Designing a nanobody against a winged helix-turn-helix protein

The target is a winged helix-turn-helix domain-containing protein from Neisseriaceae, and the sequence used may be just one domain of it. The site combines helical surface with neighbouring loops and a strand residue.

Target sequence: MKFPPFTDNSQSGEILSILTAGGTLTHREAMQLGIMCFTARITEIRAAGYNVICHMETSKNKHGKPIKYGRYSLIKGGSHE

Starting nanobody: QVQLVEYGGGSVQAGGYLRLSCVASGSTSSIILMGWYRQAPGKERELVASILSFGSTNYADSVKGRFTISRDNAKNTVYLQMNSLKPEDTAVYYCAALTRRSYYPIYWGQGTQVTVSS

A model of the two together, with the target as the first chain:
């Protein structure tokens, strides 16, 4: 018997619900949702047994310079059905 | 509560295009993600594209460069522009929404059929 590892109104719960829905998040996107300690929340989610992966992406800032950042997603083992 | 209604499905020949729309109604101010999912017969439902409330988008690798998700916040409507359609894109397409502070509830539309013939 498995229960949700986080409460409704927790930041880890909100991140997990986005990732479980097939969405992804970057650190900047998490900040726009008001989640300031994103790395700690990812650590909590991983500790709860979820396989959260990070793929590095490159884009350009407003001055055209390349920047790299991580995009987080969930690897599903059938728990998302 | 949120209700989602999809529009724009239909049949098209390979290489063609379609534009889907999804209108959200009800308690829409709490929506943090909207997206399009698809399910072909005998396959699992898969994410096609999603858009966060502040505009950031994500796409499945199989549709990158061909499909574009966009949103009109004033109309609570999300669009999926599907270009260069392939027979592999044939599926029922579902609109989905996720609200803040939820126990993983995702709201689903009833789906719209997209059929791409060769």
């Amino acid at each position: 018997m498995k229960f949700p590892p986080f409460t409704d109104n927790s930041q880890s719960g909100e991140i997990l619900s986005i990732l479980t829905a097939g969405g992804t998040l970057t650190h900047r996107e998490a900040m726009q949702l008001g989640i300031m300690c994103f790395t700690a929340r990812i650590t909590e989610i991983r500790a709860a047994g979820y396989n959260v992966i990070c793929h590095m992406e490159t884009s350009k800032n407003k001055h055209g310079k390349p920047i790299k950042y991580g995009r987080y997603s969930l690897i599903k083992g059938g728990s998302h059905e | 509560q949120v209700q989602l209604v999809e529009y724009g499905g239909g049949s098209v020949q390979a290489g063609g295009y379609l534009r889907l729309s999804c209108v959200a109604s009800g308690s829409t101010s709490s929506i943090i993600l909207m997206g399009w999912y698809r399910q072909a017969p005998g396959k699992e439902r898969e994410l096609v594209a999603s858009i966060l409330s502040f505009g950031s988008t994500n796409y499945a690798d199989s549709v990158k460069g061909r499909f574009t998700i966009s949103r009109d916040n004033a109309k609570n409507t999300v669009y999926l522009q599907m270009n260069s359609l392939k027979p592999e894109d044939t599926a029922v397409y579902y609109c989905a929404a996720l609200t803040r502070r939820s126990y993983y509830p995702i709201y689903w539309g009833q789906g719209t059929q997209v059929t791409v013939s060769s």

Numbering runs sequentially along each chain rather than by an antibody scheme. The target offers a nonpolar patch around Ile18 and Ala21, backbone at Gly22 and Gly23, and acidic side chains at Asp8, Glu14 and Glu29. Every structure and every effect on binding described here comes from computation, not experiment. Each round makes one or two substitutions in the incumbent, the best nanobody so far.

1. Leu98→Phe enlarges a CDR3 residue that rests against target Ser17 and Ile18. The variant ranks lower, and the starting design stays. No reliable binding geometry emerges, but the ring may be too bulky for a spot that accommodates leucine.

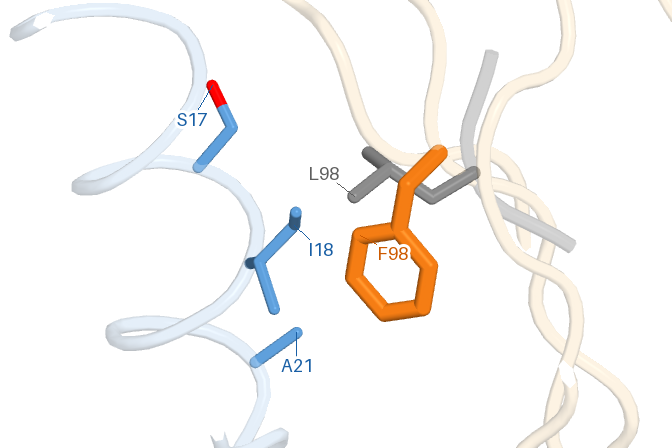
Leu98→Phe beside target Ser17, Ile18 and Ala21, with the old side chain gray, the new one orange and target residues blue. Here and below, any dashes link polar atoms that lie close in one sampled model; some don't hold up in repeat predictions, and the text doesn't count them.

2. Leu33→Ile in CDR1 comes with Tyr103→Glu in CDR3. The leucine grazes target Ile18 and Gly23, while the tyrosine lies against target Asp8 and hydrogen-bonds to it. The modelled interface deteriorates, and the pair is dropped. The new contacts are uncertain; glutamate may repel Asp8, though either substitution could be responsible.

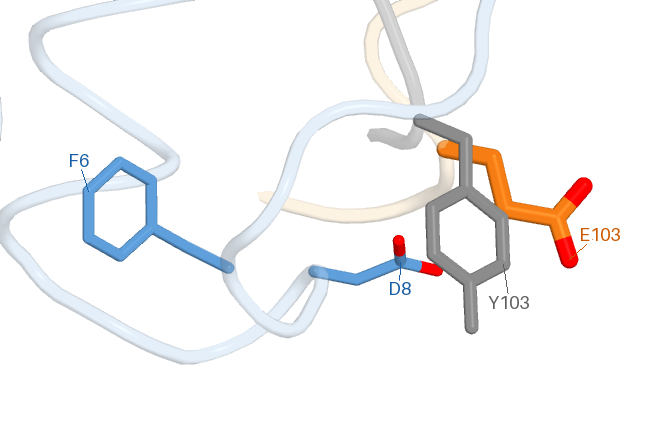
Tyr103→Glu with target Phe6 and Asp8.

3. Arg101→Gly removes a CDR3 side chain that only brushes target Asp8. This is predicted to improve binding, and the variant becomes the incumbent. Glycine makes equally little contact, but binder Ser102 gains a hydrogen bond to Asp8, and binder Tyr104 bonds to the backbone of target Asn9 and Ser10. Glycine's flexibility probably lets its neighbours settle against the target.

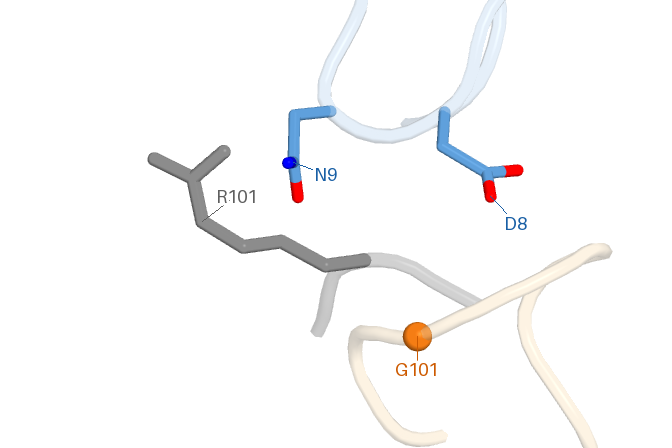
Arg101→Gly with target Asp8 and Asn9.

4. Ile106→Leu shifts the branch point of a CDR3 residue in light contact with target Ala21. The ranking hardly moves, so the incumbent stays. Leucine finds no steady partner, and the hydrogen bonds gained in round 3 disappear. Binder Tyr103 now leans on target Asp8, which may compensate.

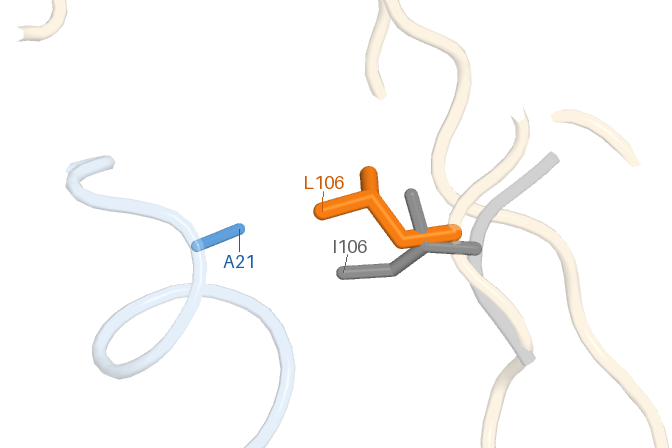
Ile106→Leu with target Ala21.

5. Leu52→Ile alters a CDR2 residue lying against target Ile18 and Glu29, while Arg100→Glu replaces the CDR3 salt-bridge partner of target Glu14. The modelled interaction gets much weaker, and neither is kept. The variant cannot be placed reliably. Repulsion from Glu14 is a plausible cause, although isoleucine's different shape may also matter.

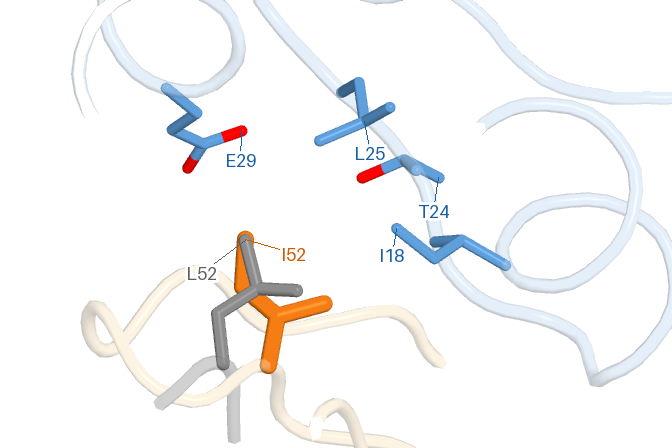
Leu52→Ile with target Ile18, Thr24, Leu25 and Glu29.

6. Ser53→Met changes a CDR2 residue that skims target Leu33, and Arg100→His changes the partner of target Glu14. The result ranks about level with the incumbent, which remains. Methionine makes no lasting contact, histidine scarcely reaches Glu14, and binder Leu52 and Ser56 lose packing. New hydrogen bonds may offset this: binder Ser50 and Asn58 reach the backbone of target Gly22, and Ser56 reaches target Arg71.

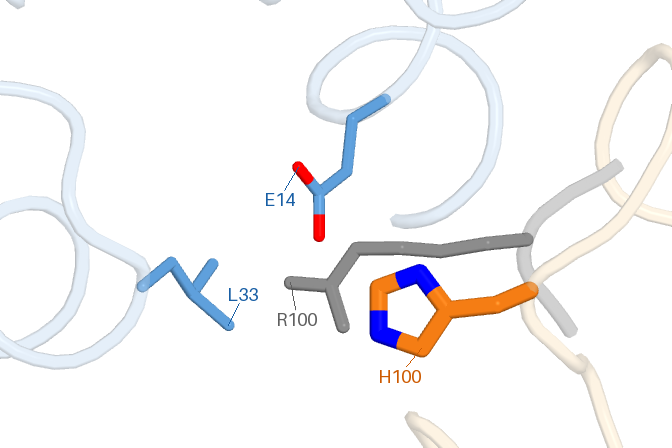
Arg100→His with target Glu14 and Leu33.

7. Ser102→Arg puts a positive charge where serine hydrogen-bonds to target Asp8. Predicted binding is essentially unchanged, and serine stays. Arginine lies against Asp8 without forming a salt bridge, apparently trading one modest contact for another.

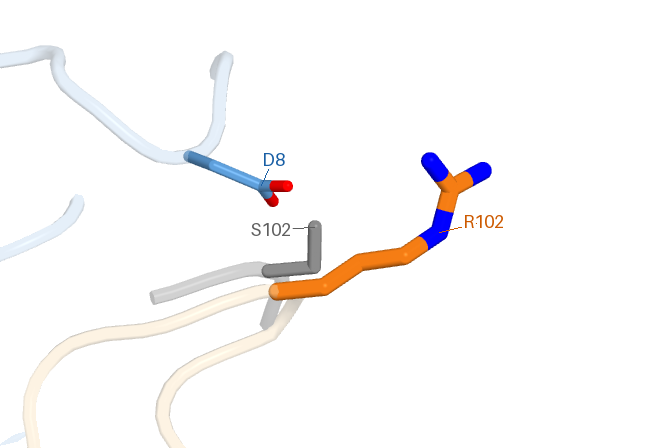
Ser102→Arg with target Asp8.

8. Leu33→Ile, at the fringe of target Ile18 and Gly23, is now paired with Phe54→Leu, which removes a CDR2 ring covering target Glu29, Gln32 and Leu33. The pair is predicted to impair binding and is discarded. Its contacts are unresolved. Both variants carrying Ile33 have lost ground, which casts suspicion on that residue without isolating it.

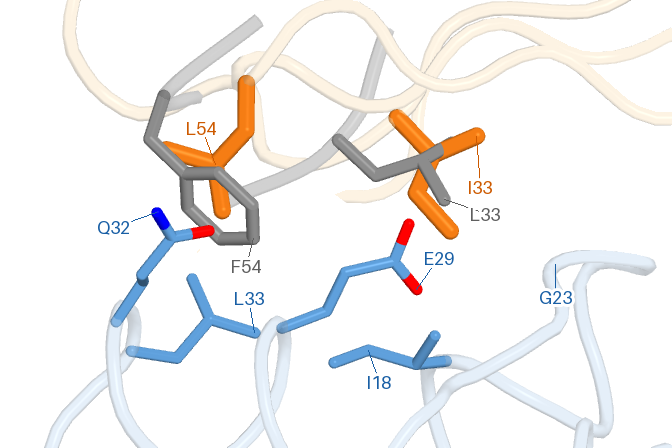
Leu33→Ile and Phe54→Leu with target Ile18, Gly23, Glu29, Gln32 and Leu33.

9. Arg100→Leu swaps the salt bridge to target Glu14 for a nonpolar side chain. The modelled interaction gets weaker, so arginine is retained. Leucine has no persistent contact with the target. The lost charge pair probably explains the cost, though round 6 suggests that other contacts can make up for it.

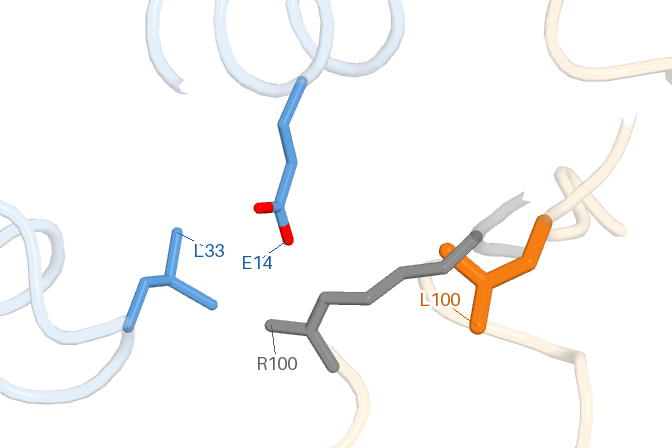
Arg100→Leu with target Glu14 and Leu33.

10. Ser56→Thr adds a methyl group to a CDR2 residue that touches and hydrogen-bonds to target Glu29. This variant ranks lower and is set aside. Threonine preserves both interactions, but binder Leu52 loses its packing against Glu29, and binder Tyr104 its bond to the backbone of target Ser10. The added bulk may nudge the wider interface out of position.

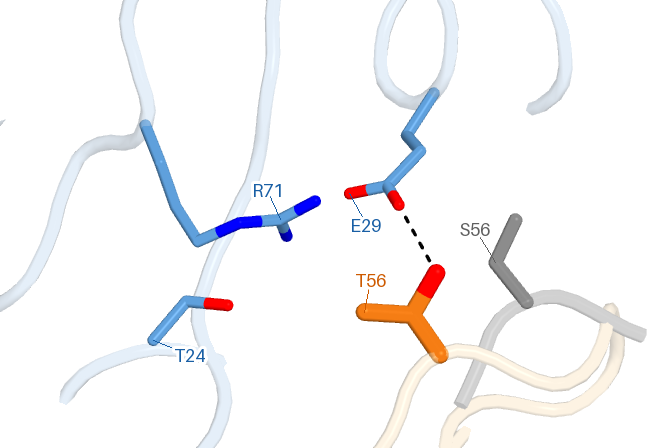
Ser56→Thr with target Thr24, Glu29 and Arg71.

11. Leu33→Phe enlarges the residue that grazes target Ile18 and Gly23, while Phe54→Ser takes the ring off target Glu29, Gln32 and Leu33. The modelled interface improves greatly, and both substitutions enter the incumbent. Phe33 sits against target Ile18, Ala21 and Gly23, Ser54 retains only Gln32, and binder Asn58 eases away from target Thr24. Fuller coverage of the nonpolar patch is a likely reason, but the two effects cannot be separated.

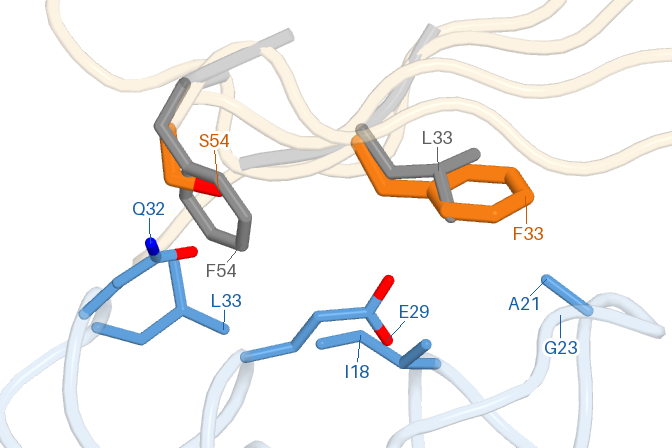
Leu33→Phe and Phe54→Ser with target Ile18, Ala21, Gly23, Glu29, Gln32 and Leu33.

12. Leu52→Val shortens a side chain now nestled among target Ile18, Leu25 and Glu29, and Ser54→Thr enlarges the one against target Gln32. Together they are predicted to diminish binding sharply, and the incumbent stands. No dependable arrangement is found. Valine may fall short of leucine's partners, and both new residues branch next to the backbone, which could strain CDR2.

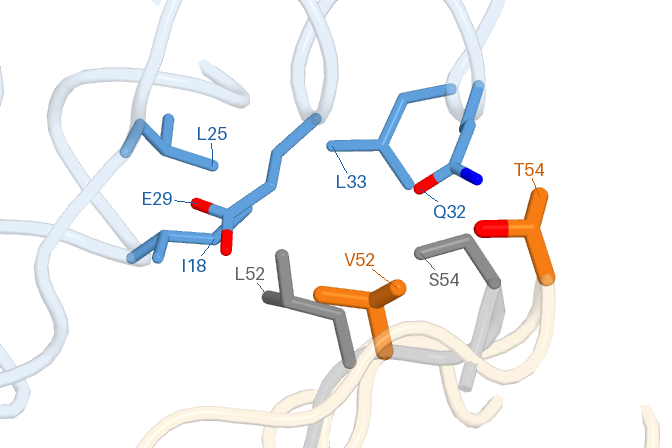
Leu52→Val and Ser54→Thr with target Ile18, Leu25, Glu29, Gln32 and Leu33.

13. Ile32→His and Leu52→Asn make two nonpolar residues polar. The isoleucine, in CDR1, contacts target Glu14 and Ile18, and the leucine contacts target Ile18, Leu25 and Glu29. The variant ranks far lower and is rejected. Its placement is uncertain, but stripping hydrophobic cover from Ile18 is probably costly, since buried polar groups need partners to replace water.

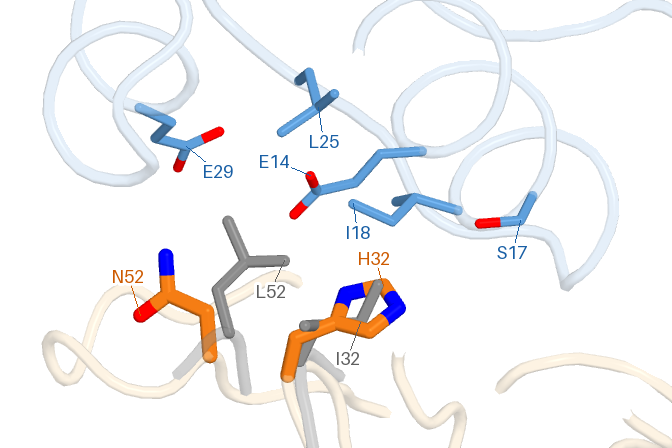
Ile32→His and Leu52→Asn, laid onto the earlier design's pose, with target Glu14, Ser17, Ile18, Leu25 and Glu29.

14. Ser54→Leu puts a larger, nonpolar residue where serine meets target Gln32. The modelled interface deteriorates, so serine remains. Leucine still packs only against Gln32, suggesting that it adds hydrophobic bulk at a polar spot without useful new contact.

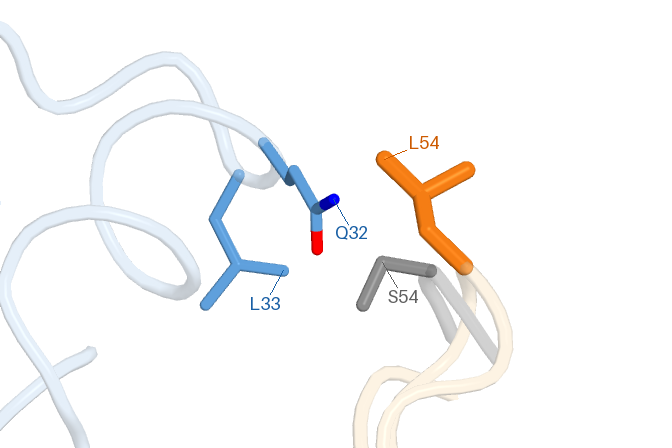
Ser54→Leu with target Gln32 and Leu33.

15. Asn58→Pro replaces a CDR2 residue that lightly touches target Thr24 and Arg71. The modelled interaction gets far weaker, and proline is not kept. It brushes the same residues and target Glu29; binder Ser54 gains contact with target Leu33, while binder Phe33 loses target Ala21. These small shifts hardly explain so large a drop. Proline's constrained backbone and missing amide hydrogen may distort the local structure.

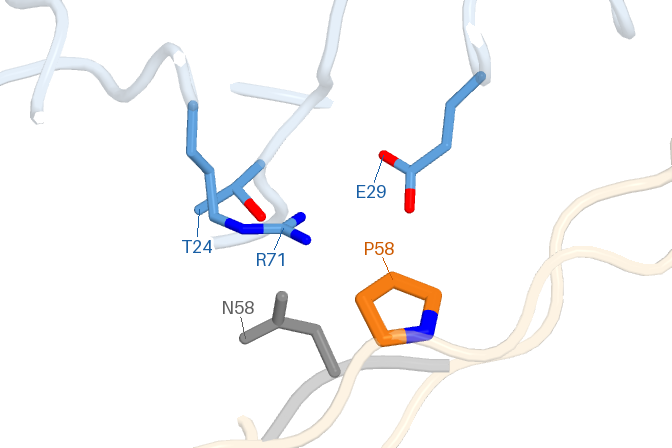
Asn58→Pro with target Thr24, Glu29 and Arg71.

16. Asn58→Glu adds a charge where asparagine skims target Thr24 and Arg71, and Tyr103→Leu replaces a ring that now lacks a steady partner. The ranking is about the same, leaving the incumbent in place. Glu58 touches and hydrogen-bonds to Thr24 and forms a salt bridge with Arg71. Leu103 meets target Gly13, and its backbone bonds to target Ser17. Binder Leu52 and Arg100 also reach target Leu33. Losses may cancel these gains, as Leu52 leaves target Ile18 and binder Tyr104 leaves target Gly13 and Glu14.

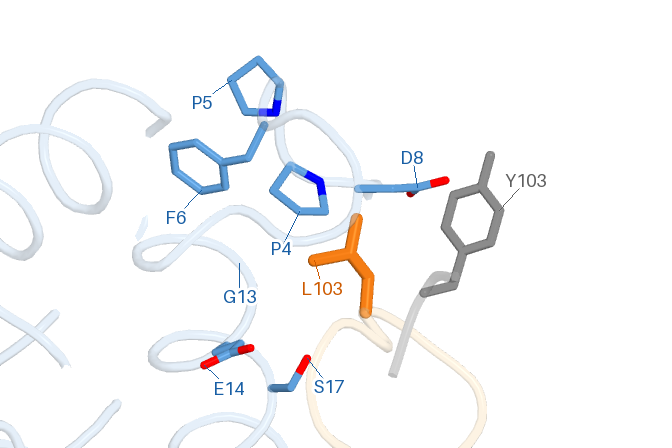
Tyr103→Leu with target residues including Phe6, Asp8, Gly13, Glu14 and Ser17.

17. Pro105→Glu changes a CDR3 residue with no stable target contact, and Ile106→Leu changes its neighbour, which just reaches target Ala21. The pair is predicted to boost binding and is carried forward. Leu106 rests against Ala21, while Glu105 only grazes target Met1. Binder Tyr104 gains a backbone-to-backbone hydrogen bond with Met1, packing against target Phe3 and a bond to the backbone of target Glu14. Ile106→Leu alone is neutral in round 4, so removing proline may free the loop, although the surrounding design has also changed since then.

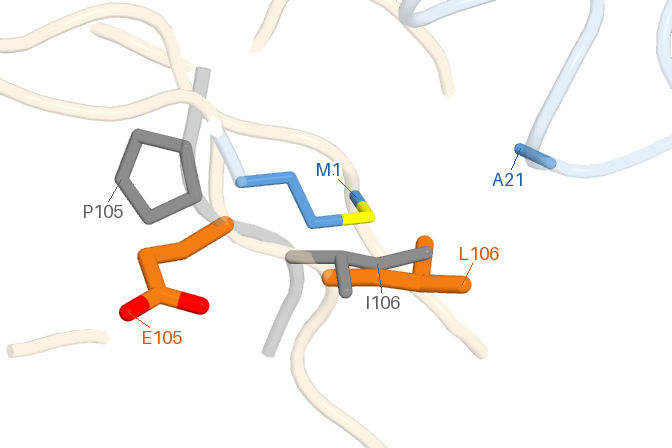
Pro105→Glu and Ile106→Leu with target Met1 and Ala21.

The best design overall carries Leu33→Phe, Phe54→Ser, Arg101→Gly, Pro105→Glu and Ile106→Leu. It ranks far higher than the start, and its interface is predicted with confidence.

Final nanobody: QVQLVEYGGGSVQAGGYLRLSCVASGSTSSIIFMGWYRQAPGKERELVASILSSGSTNYADSVKGRFTISRDNAKNTVYLQMNSLKPEDTAVYYCAALTRGSYYELYWGQGTQVTVSS

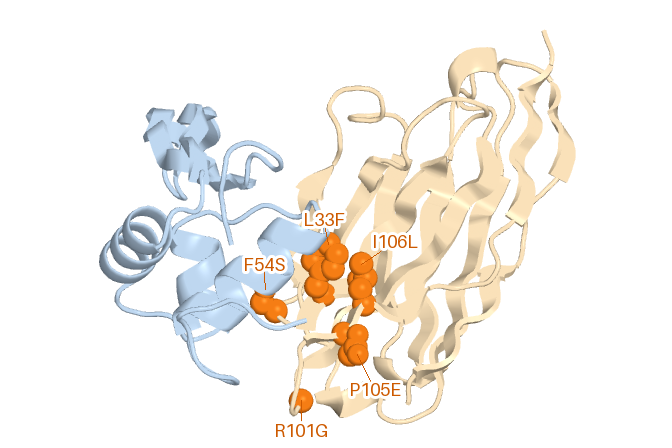
The final complex, with the target pale blue, the binder pale orange and side chains that differ from the start as orange spheres.

The predictions favor a binder that covers target Ile18 and Ala21 with well-fitted hydrophobic side chains: phenylalanine at 33 and leucines at 52, 98 and 106, with Ile32 nearby. Around these, they favor polar partners, with binder Arg100 pairing with target Glu14, Ser56 bonding to target Glu29, Asn58 bonding to target Thr24, and a small Ser54 beside target Gln32. Binder framework residues Tyr37 and Leu47 meet target Ala21 and Gly22, though neither is varied. In CDR3, glycine at 101, and perhaps the absence of proline at 105, appear to help Tyr104 engage the target's N-terminal region.

The predictions disfavor phenylalanine at binder position 98, leucine at 54 or 100, threonine at 56 and especially proline at 58. Replacing Leu52, putting isoleucine at 33 and facing target Asp8 or Glu14 with an acid also look unfavorable, though that evidence comes only from paired substitutions.